The target is a Knr4/Smi1-like domain-containing protein from Mycobacteriaceae.

Target sequence: MDAVGSEAAARLAGLGTVAIGRGLTDDEFVRIEHEFGFEFADDHRAFLAAGLPVGGTWPNWRDDARRTLATRLRLPVDGILFAVEWRQFWHDAWGPRPARMKDALRSASYQLARVPQMVPVYSHHYLPAGRGACGHPVLSIYQADIEPAGADLLDYVDRQFAPGPTPRRSAAPTVEFWSDLSVPTGRPRA

Starting binder: QEESEDDRSAERLRRAFEDFYRYMKKLIDDNPDVSPEFRELLEELEELFENGDGGSDKALELLEKMVEYIADDDDYSDSDKTKVDFLYLLIIQR

This is the structural model for those sequences.
Amino acid sequence: MDAVGSEAAARLAGLGTVAIGRGLTDDEFVRIEHEFGFEFADDHRAFLAAGLPVGGTWPNWRDDARRTLATRLRLPVDGILFAVEWRQFWHDAWGPRPARMKDALRSASYQLARVPQMVPVYSHHYLPAGRGACGHPVLSIYQADIEPAGADLLDYVDRQFAPGPTPRRSAAPTVEFWSDLSVPTGRPRA
Amino acid sequence: QEESEDDRSAERLRRAFEDFYRYMKKLIDDNPDVSPEFRELLEELEELFENGDGGSDKALELLEKMVEYIADDDDYSDSDKTKVDFLYLLIIQR
């Protein structure tokens, strides 16, 4: 059991402000991971095994409709594609932007098919998928507006849900592709 | 708590609404048979956002009605319905 994930779950539960159901079982993890084609990071899995937060914009991995969860899993990539189409977004690493929108969207889609799967933690805040992964930053991903929301899952729970100010912790840029698009916390619009 | 977090949340809501409005207007412009009721919903929603009421319960009711209208109408593609769902989630998650 991952210590960061377990400690984050205990921290959230101790706040008493979020409805928390029974944690996901091993069988439930197998079904979710098989159905959606990803594996939870170790800390994320430990967090959900200790308790399943529900309500608001928490993903309910047990009871939410399959379509709803699938849409949330696609949100990070679909948000980038929307920004390519509607916000003139183009990632420097993709080479020159094709002149025609259809070609730009096709090229962006090809690139985005190869990026790490981001898995919703709460609202527009994500951790990368991958068995064995732990300690990555929680990223706020909202179209092409990407920034750290926590240096790890425990720091994220404190920042997002605990009352009062939280000491700043620098988030290491460890999430392939997504961290490359990240800007420092508190930076105004580009 | 932090000024920049409140500013970012308000900016995300404004952008999410602009994205939703622009896309829905595109759907209306591409489909001249759109019901007068749906056009009126979009106009009412725009008014709420111009008046600073975009985060209100009324605005959420209108958003849900518009999403349901698109979801229930077979004239819209699965791609259109998926993008509407995406834009709706951006608004409620801000």
């Amino acid at each position: 059991m991952d210590a960061v994930g377990s400690e984050a779950a205990a921290r959230l539960a101790g706040l008493g402000t979020v409805a928390i159901g029974r944690g996901l079982t091993d069988d439930e993890f197998v079904r979710i991971e098989h159905e959606f084609g990803f594996e939870f990071a170790d800390d994320h899995r430990a967090f959900l095994a200790a308790g399943l937060p529900v309500g608001g914009t928490w993903p309910n991995w047990r009871d939410d409709a399959r379509r709803t969860l699938a849409t949330r899993l696609r949100l990070p990539v679909d948000g980038i594609l929307f920004a390519v189409e509607w916000r003139q977004f183009w990632h420097d690493a993709w080479g020159p932007r094709p002149a025609r929108m259809k070609d730009a969207l096709r090229s962006a889609s090809y690139q985005l098919a190869r990026v790490p799967q981001m898995v919703p933690v709460y609202s527009h805040h994500y951790l990368p998928a991958g068995r064995g992964a732990c300690g990555h930053p929680v990223l706020s991903i909202y179209q092409a507006d990407i920034e750290p929301a926590g240096a790890d899952l425990l720091d994220y729970v404190d920042r997002q849900f605990a009352p009062g100010p939280t000491p700043r912790r620098s988030a290491a840029p460890t999430v392939e592709f997504w961290s490359d698009l990240s800007v420092p916390t508190g930076r105004p619009r580009a | 708590q932090e000024e920049s977090e409140d500013d970012r949340s308000a900016e995300r809501l404004r952008r999410a609404f602009e994205d939703f409005y622009r896309y829905m207007k595109k759907l209306i412009d591409d489909n001249p048979d759109v019901s007068p009721e749906f056009r009126e919903l979009l106009e009412e929603l725009e008014e709420l956002f111009e008046n600073g009421d975009g985060g209100s319960d009324k605005a959420l009711e209108l958003l849900e009605k518009m999403v349901e209208y698109i979801a229930d109408d077979d004239d819209y593609s699965d791609s259109d319905k998926t993008k509407v769902d995406f834009l709706y989630l951006l608004i409620i998650q801000r």

Every structure and outcome here is a computed prediction, not an experimental measurement.

Problem: Put valine in place of the binder's Arg12, a first-helix residue that hydrogen-bonds to target His124 and rests against both it and Tyr142. How should this mutant rank against the starting design in predicted binding?

Solution: Below it, so the starting design remains the running best. No reliable bound pose emerges, leaving no contacts to inspect. Perhaps a short, greasy side chain suits this partly polar spot poorly.

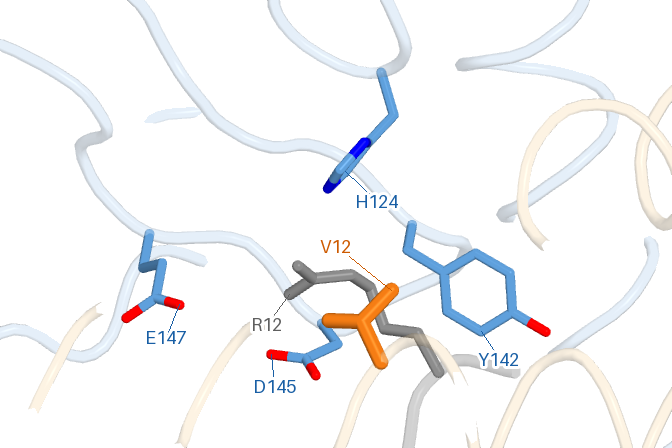
Valine in place of Arg12 near target His124 and Tyr142, with the old side chain gray, the new one orange and target residues blue. In every panel, a dashed line is a polar contact in that particular model; the text goes by what most predictions agree on, which may be fewer bonds.

Problem: The binder's last residue, Arg94, only grazes target His124 and Tyr142. Is glutamine in its place predicted to gain affinity?

Solution: Yes, and this becomes the running best. Glutamine also only grazes them, so its own contacts do not explain the gain. Binder Ala16 and Asp19 gain hydrogen bonds to target Tyr142, while binder Leu90 and Gln93 each lose a backbone hydrogen bond.

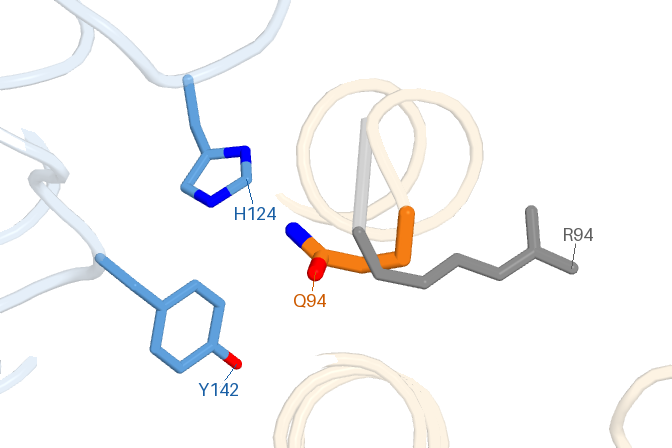
Glutamine in place of Arg94, with target His124 and Tyr142.

Problem: Gln93, in the binder's fourth helix, hydrogen-bonds to target Ser123 and lies against it and His124. What is leucine in its place likely to do to binding?

Solution: Likely enhance it, and we keep the mutation. Leucine nestles against target Thr57 and Ser123, with backbone hydrogen bonds to Ser123 and His124. It probably adds nonpolar contact while the backbone meets the polar needs.

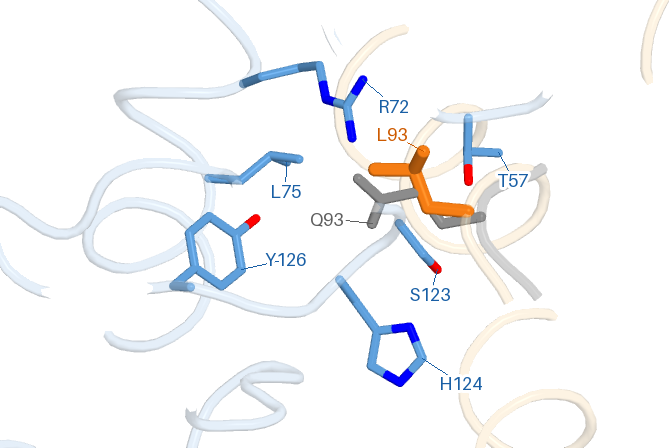
Leucine in place of Gln93, with target Thr57, Ser123 and His124.

Problem: Phe86, in the binder's fourth helix, lies against target Leu75, Asp78, Gly79 and Phe82. Is tyrosine in its place likely to hurt the interaction?

Solution: Yes, it likely does, so phenylalanine stays. Tyrosine touches the same residues, but its hydroxyl may be costly to bury without a partner. Binder Arg8 also loses a salt bridge to target Glu147, and binder Arg12 loses its packing against target Tyr142.

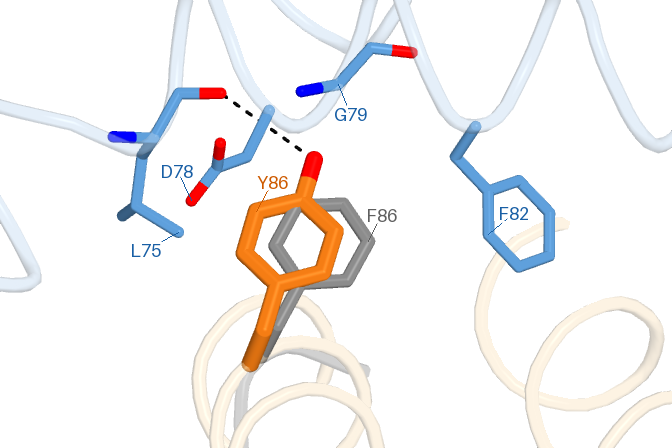
Tyrosine in place of Phe86, with target Leu75, Asp78, Gly79 and Phe82.

Problem: Glu11, in the binder's first helix, has no lasting contact with the target. With glutamine in its place, which way does predicted binding move?

Solution: Neither way, and the running best stands. Glutamine makes no lasting contact either, so this charge seems to matter little.

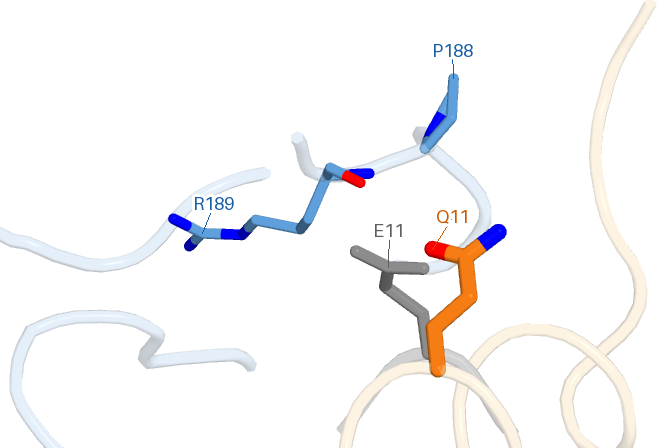
Glutamine in place of Glu11, with target Pro188 and Arg189.

Problem: Take three binder mutations together: alanine in place of Glu47, arginine in place of Thr82 and glutamine in place of Leu90. The first two positions have no stable target contact, while Leu90 touches target Leu75 and Tyr142. Where should this mutant rank in predicted binding?

Solution: Above the running best, and all three carry forward. Arg82 forms a salt bridge with target Asp78, despite the like charge of target Arg74 nearby. Gln90 still touches target Tyr142 and hydrogen-bonds to Gln143, while Ala47 stays out of contact. The new polar pairings plausibly help, but no mutation can be credited alone.

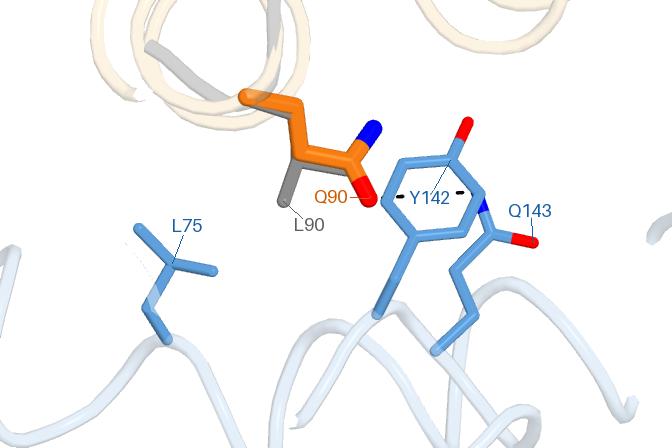
Glutamine in place of Leu90, with target Leu75, Tyr142 and Gln143.

Problem: Binder Gln94 just brushes target His124 and Tyr142. Does asparagine in its place bring a predicted gain in affinity?

Solution: No, it is about unchanged, and glutamine stays. Asparagine settles against target His124, but the two neutral amides appear interchangeable at the chain's end.

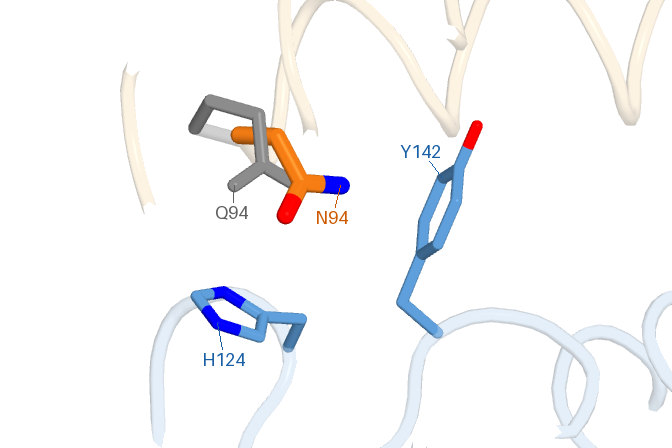
Asparagine in place of Gln94, with target His124 and Tyr142.

Problem: Arg15, in the binder's first helix, forms a salt bridge with target Asp145, touches Tyr142 and sits near the like charge of Arg87. What is methionine in its place likely to do to binding?

Solution: Likely very little, so we keep arginine. Methionine lies against target Tyr142, with a backbone hydrogen bond to it. Losing an attraction and a repulsion together may roughly cancel.

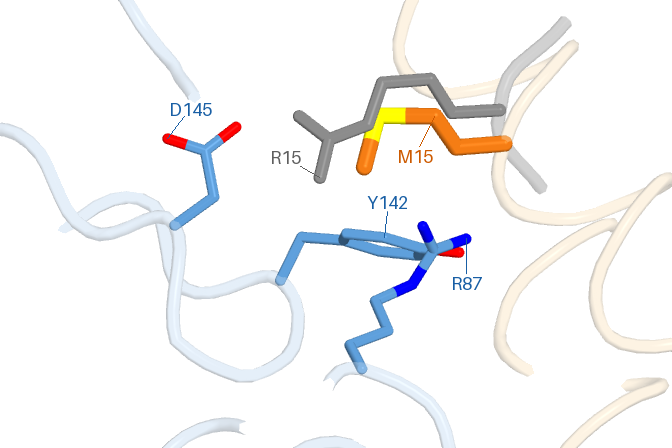
Methionine in place of Arg15, with target Arg87, Tyr142 and Asp145.

Problem: Put lysine in place of binder Arg8, currently without a steady partner, and glutamate in place of binder Leu89, which touches target Thr71, Arg72 and Leu75. Is the pair likely to hurt the interaction?

Solution: No, it should help, and both join the running best. Lys8 forms a salt bridge with target Glu147. Glu89 keeps leucine's neighbors, and its negative charge may suit target Arg72, though no salt bridge appears. Either mutation could be responsible.

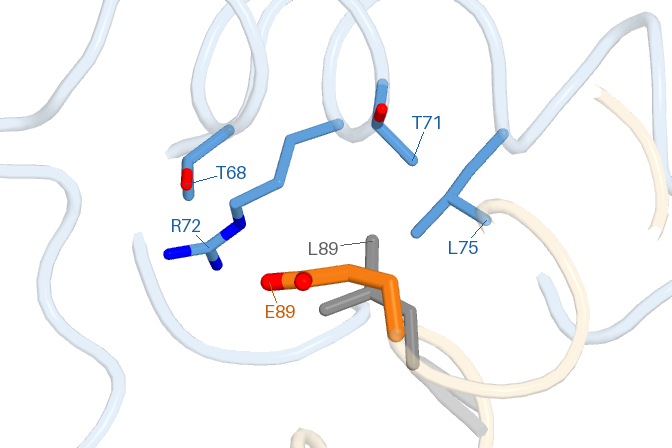
Glutamate in place of Leu89, with target Thr71, Arg72 and Leu75.

Problem: Glu68, in the binder's third helix, has no steady hold on the target. With aspartate in its place, in which direction does predicted binding go?

Solution: It stays about level, and glutamate remains. The shorter acid finds no partner either, which probably explains the indifference.

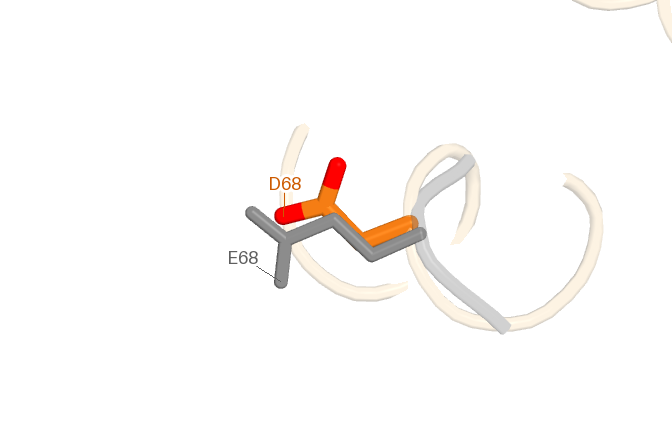
Aspartate in place of Glu68, with no target residue close enough to draw.

Problem: Put arginine in place of binder Lys8, which pairs with target Glu147, and valine in place of binder Lys26, which leans on target Trp86. How should this mutant rank in predicted binding?

Solution: Level with the running best, so neither is kept. Arg8 preserves the salt bridge, suggesting that either positive side chain serves. Val26 hardly reaches target Trp86, so that contact may be minor.

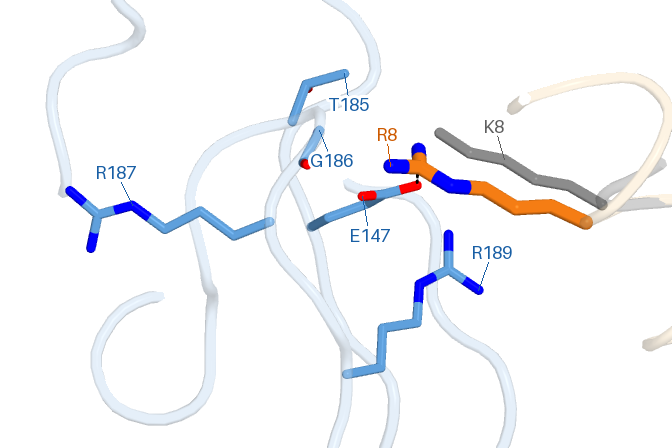
Arginine in place of Lys8, with target Glu147.

Problem: Try proline in place of binder Glu2, asparagine in place of Arg12 and glutamate in place of Arg15. Glu2 touches target Gly186. Both arginines touch target Tyr142, with Arg12 bonding to target His124 and Arg15 to target Asp145. Is a gain in affinity predicted?

Solution: No, it is about the same, and none is kept. Pro2 loses contact, and Asn12 and Glu15 only skim target Tyr142. Binder Leu93 gains contact with target Arg72, but the contacts do not explain why so much loss is tolerated. Neither arginine appears indispensable in this combination.

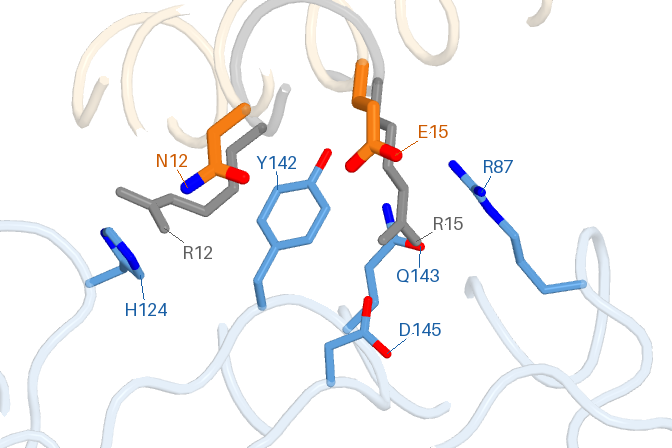
Glutamate in place of Arg15 and asparagine in place of Arg12, with target Arg87, His124, Tyr142 and Asp145.

Problem: Binder Phe86 covers target Leu75, Asp78, Gly79 and Phe82, and binder Leu87 also touches that Phe82. What are leucine in place of Phe86 and lysine in place of Leu87 likely to do to binding?

Solution: Likely diminish it greatly, and both are discarded. Leu86 reaches only target Leu75 and Asp78, while Lys87 brings a charge against the ring of target Phe82. Three first-helix contacts also vanish. Poorer coverage of this nonpolar patch is the probable cause, though the blame cannot be divided.

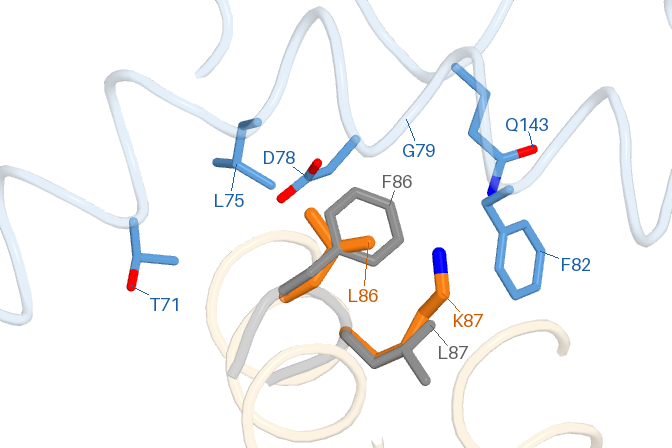
Leucine in place of Phe86 and lysine in place of Leu87, with target Leu75, Asp78, Gly79 and Phe82.

Problem: Put leucine in place of binder Arg12, at target His124 and Tyr142, and glutamine in place of binder Asp19, which touches target Phe82, hydrogen-bonds to Gln143 and forms a salt bridge with Arg87. Is this likely to hurt the interaction?

Solution: Yes, it likely does, and the running best holds. Leu12 keeps the packing but loses the hydrogen bond to target His124. Gln19 adds a hydrogen bond to target Tyr142 but gives up the salt bridge. The cost may come from that lost charge pair, from another greasy residue at position 12, or from both.

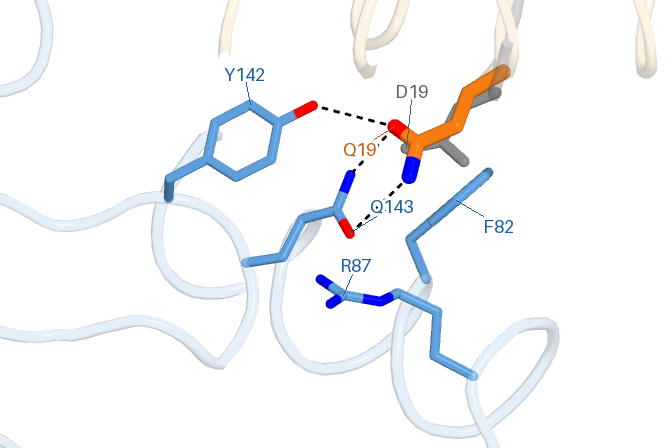
Glutamine in place of Asp19, with target Phe82, Arg87, Tyr142 and Gln143.

Problem: Ala16, in the binder's first helix, sits against target Tyr142 and shares a backbone hydrogen bond with it. With serine in its place, which way does predicted binding move?

Solution: Upward, and serine carries forward. It keeps the backbone bond and adds a side-chain hydrogen bond to target Tyr142, probably because its hydroxyl offers a polar partner with little extra bulk. Binder Arg12 also gains a backbone bond to that tyrosine, and binder Glu68 pairs with target Arg67.

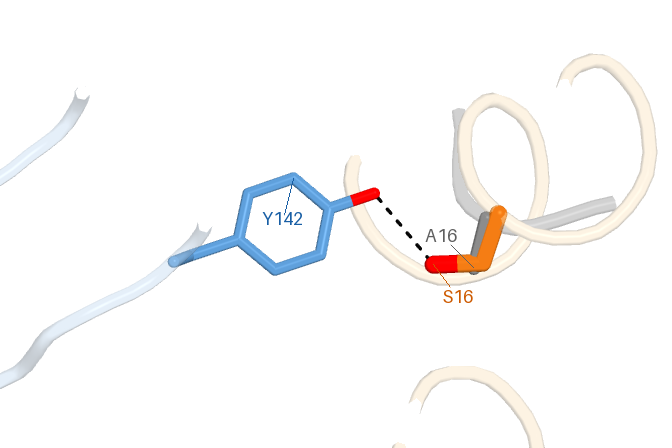
Serine in place of Ala16, with target Tyr142.

Problem: Glu61, in the binder's third helix, makes no regular target contact. With alanine in its place, where should the mutant rank in predicted binding?

Solution: Level with the running best, which we retain. Alanine is also out of contact, so the position seems to contribute little.

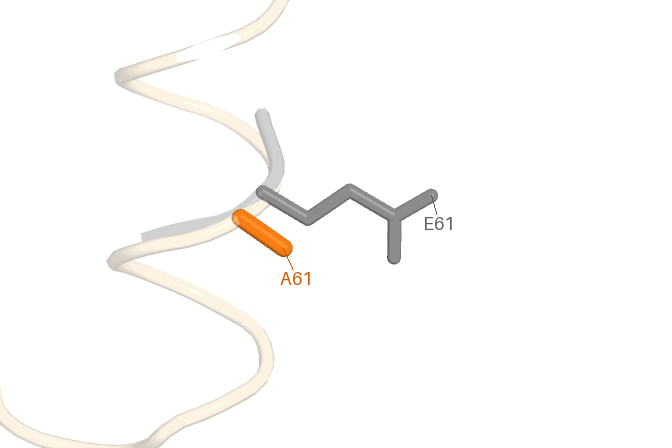
Alanine in place of Glu61, with no target residue close enough to draw.

Problem: Val67, in the binder's third helix, lightly brushes target Arg67. Is alanine in its place predicted to raise affinity?

Solution: No, it is essentially unchanged, and valine stays. The light contact disappears, as does the salt bridge from binder Glu68 to target Arg67, suggesting that both are peripheral.

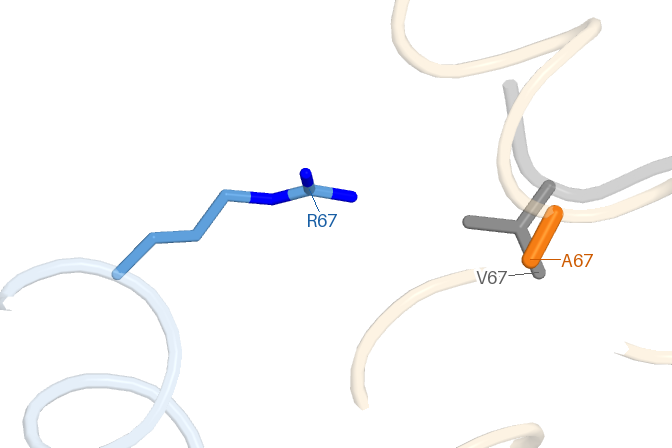
Alanine in place of Val67, with target Arg67.

The overall best design carries Lys8, Ser16, Ala47, Arg82, Glu89, Gln90, Leu93 and Gln94. It is predicted to bind far better than the starting design, with a confidently modelled interface.

Final binder: QEESEDDKSAERLRRSFEDFYRYMKKLIDDNPDVSPEFRELLEELEALFENGDGGSDKALELLEKMVEYIADDDDYSDSDKRKVDFLYEQIILQ

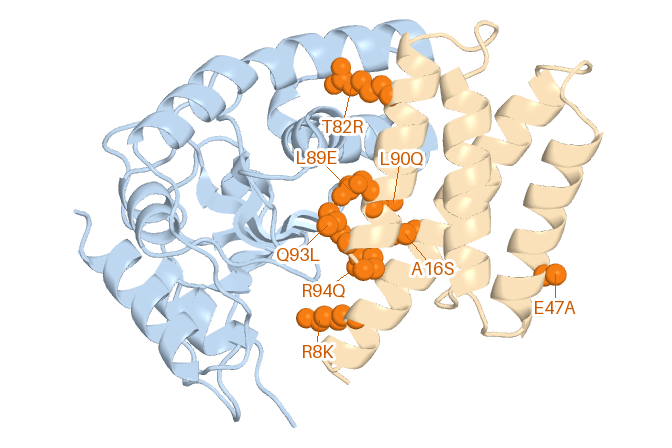
The final complex, with the target pale blue, the binder pale orange and side chains that differ from the start as orange spheres.

The predictions favor a binder that covers the target's nonpolar patch and surrounds it with polar partners, mainly from the first and fourth helices. Binder Phe86 and Leu87 cover the region around target Leu75, Gly79 and Phe82, and binder Leu93 supplies nonpolar contact at target Thr57 and Ser123. Around target Tyr142 and Gln143, the favored designs offer hydrogen bonds from a small Ser16, an acidic Asp19 and a neutral Gln90, with a neutral amide at position 94.

They also place positive side chains at binder positions 8 and 82, opposite target Glu147 and Asp78, and negative ones at 19 and 89, beside target Arg87 and Arg72. These charges were tested only alongside other mutations, so their individual worth is uncertain. Binder positions 11, 15, 61, 67 and 68 tolerate the replacements tried.

The predictions argue against tyrosine at binder position 86, leucine there combined with lysine at 87, valine at 12, and leucine at 12 combined with the loss of Asp19's charge.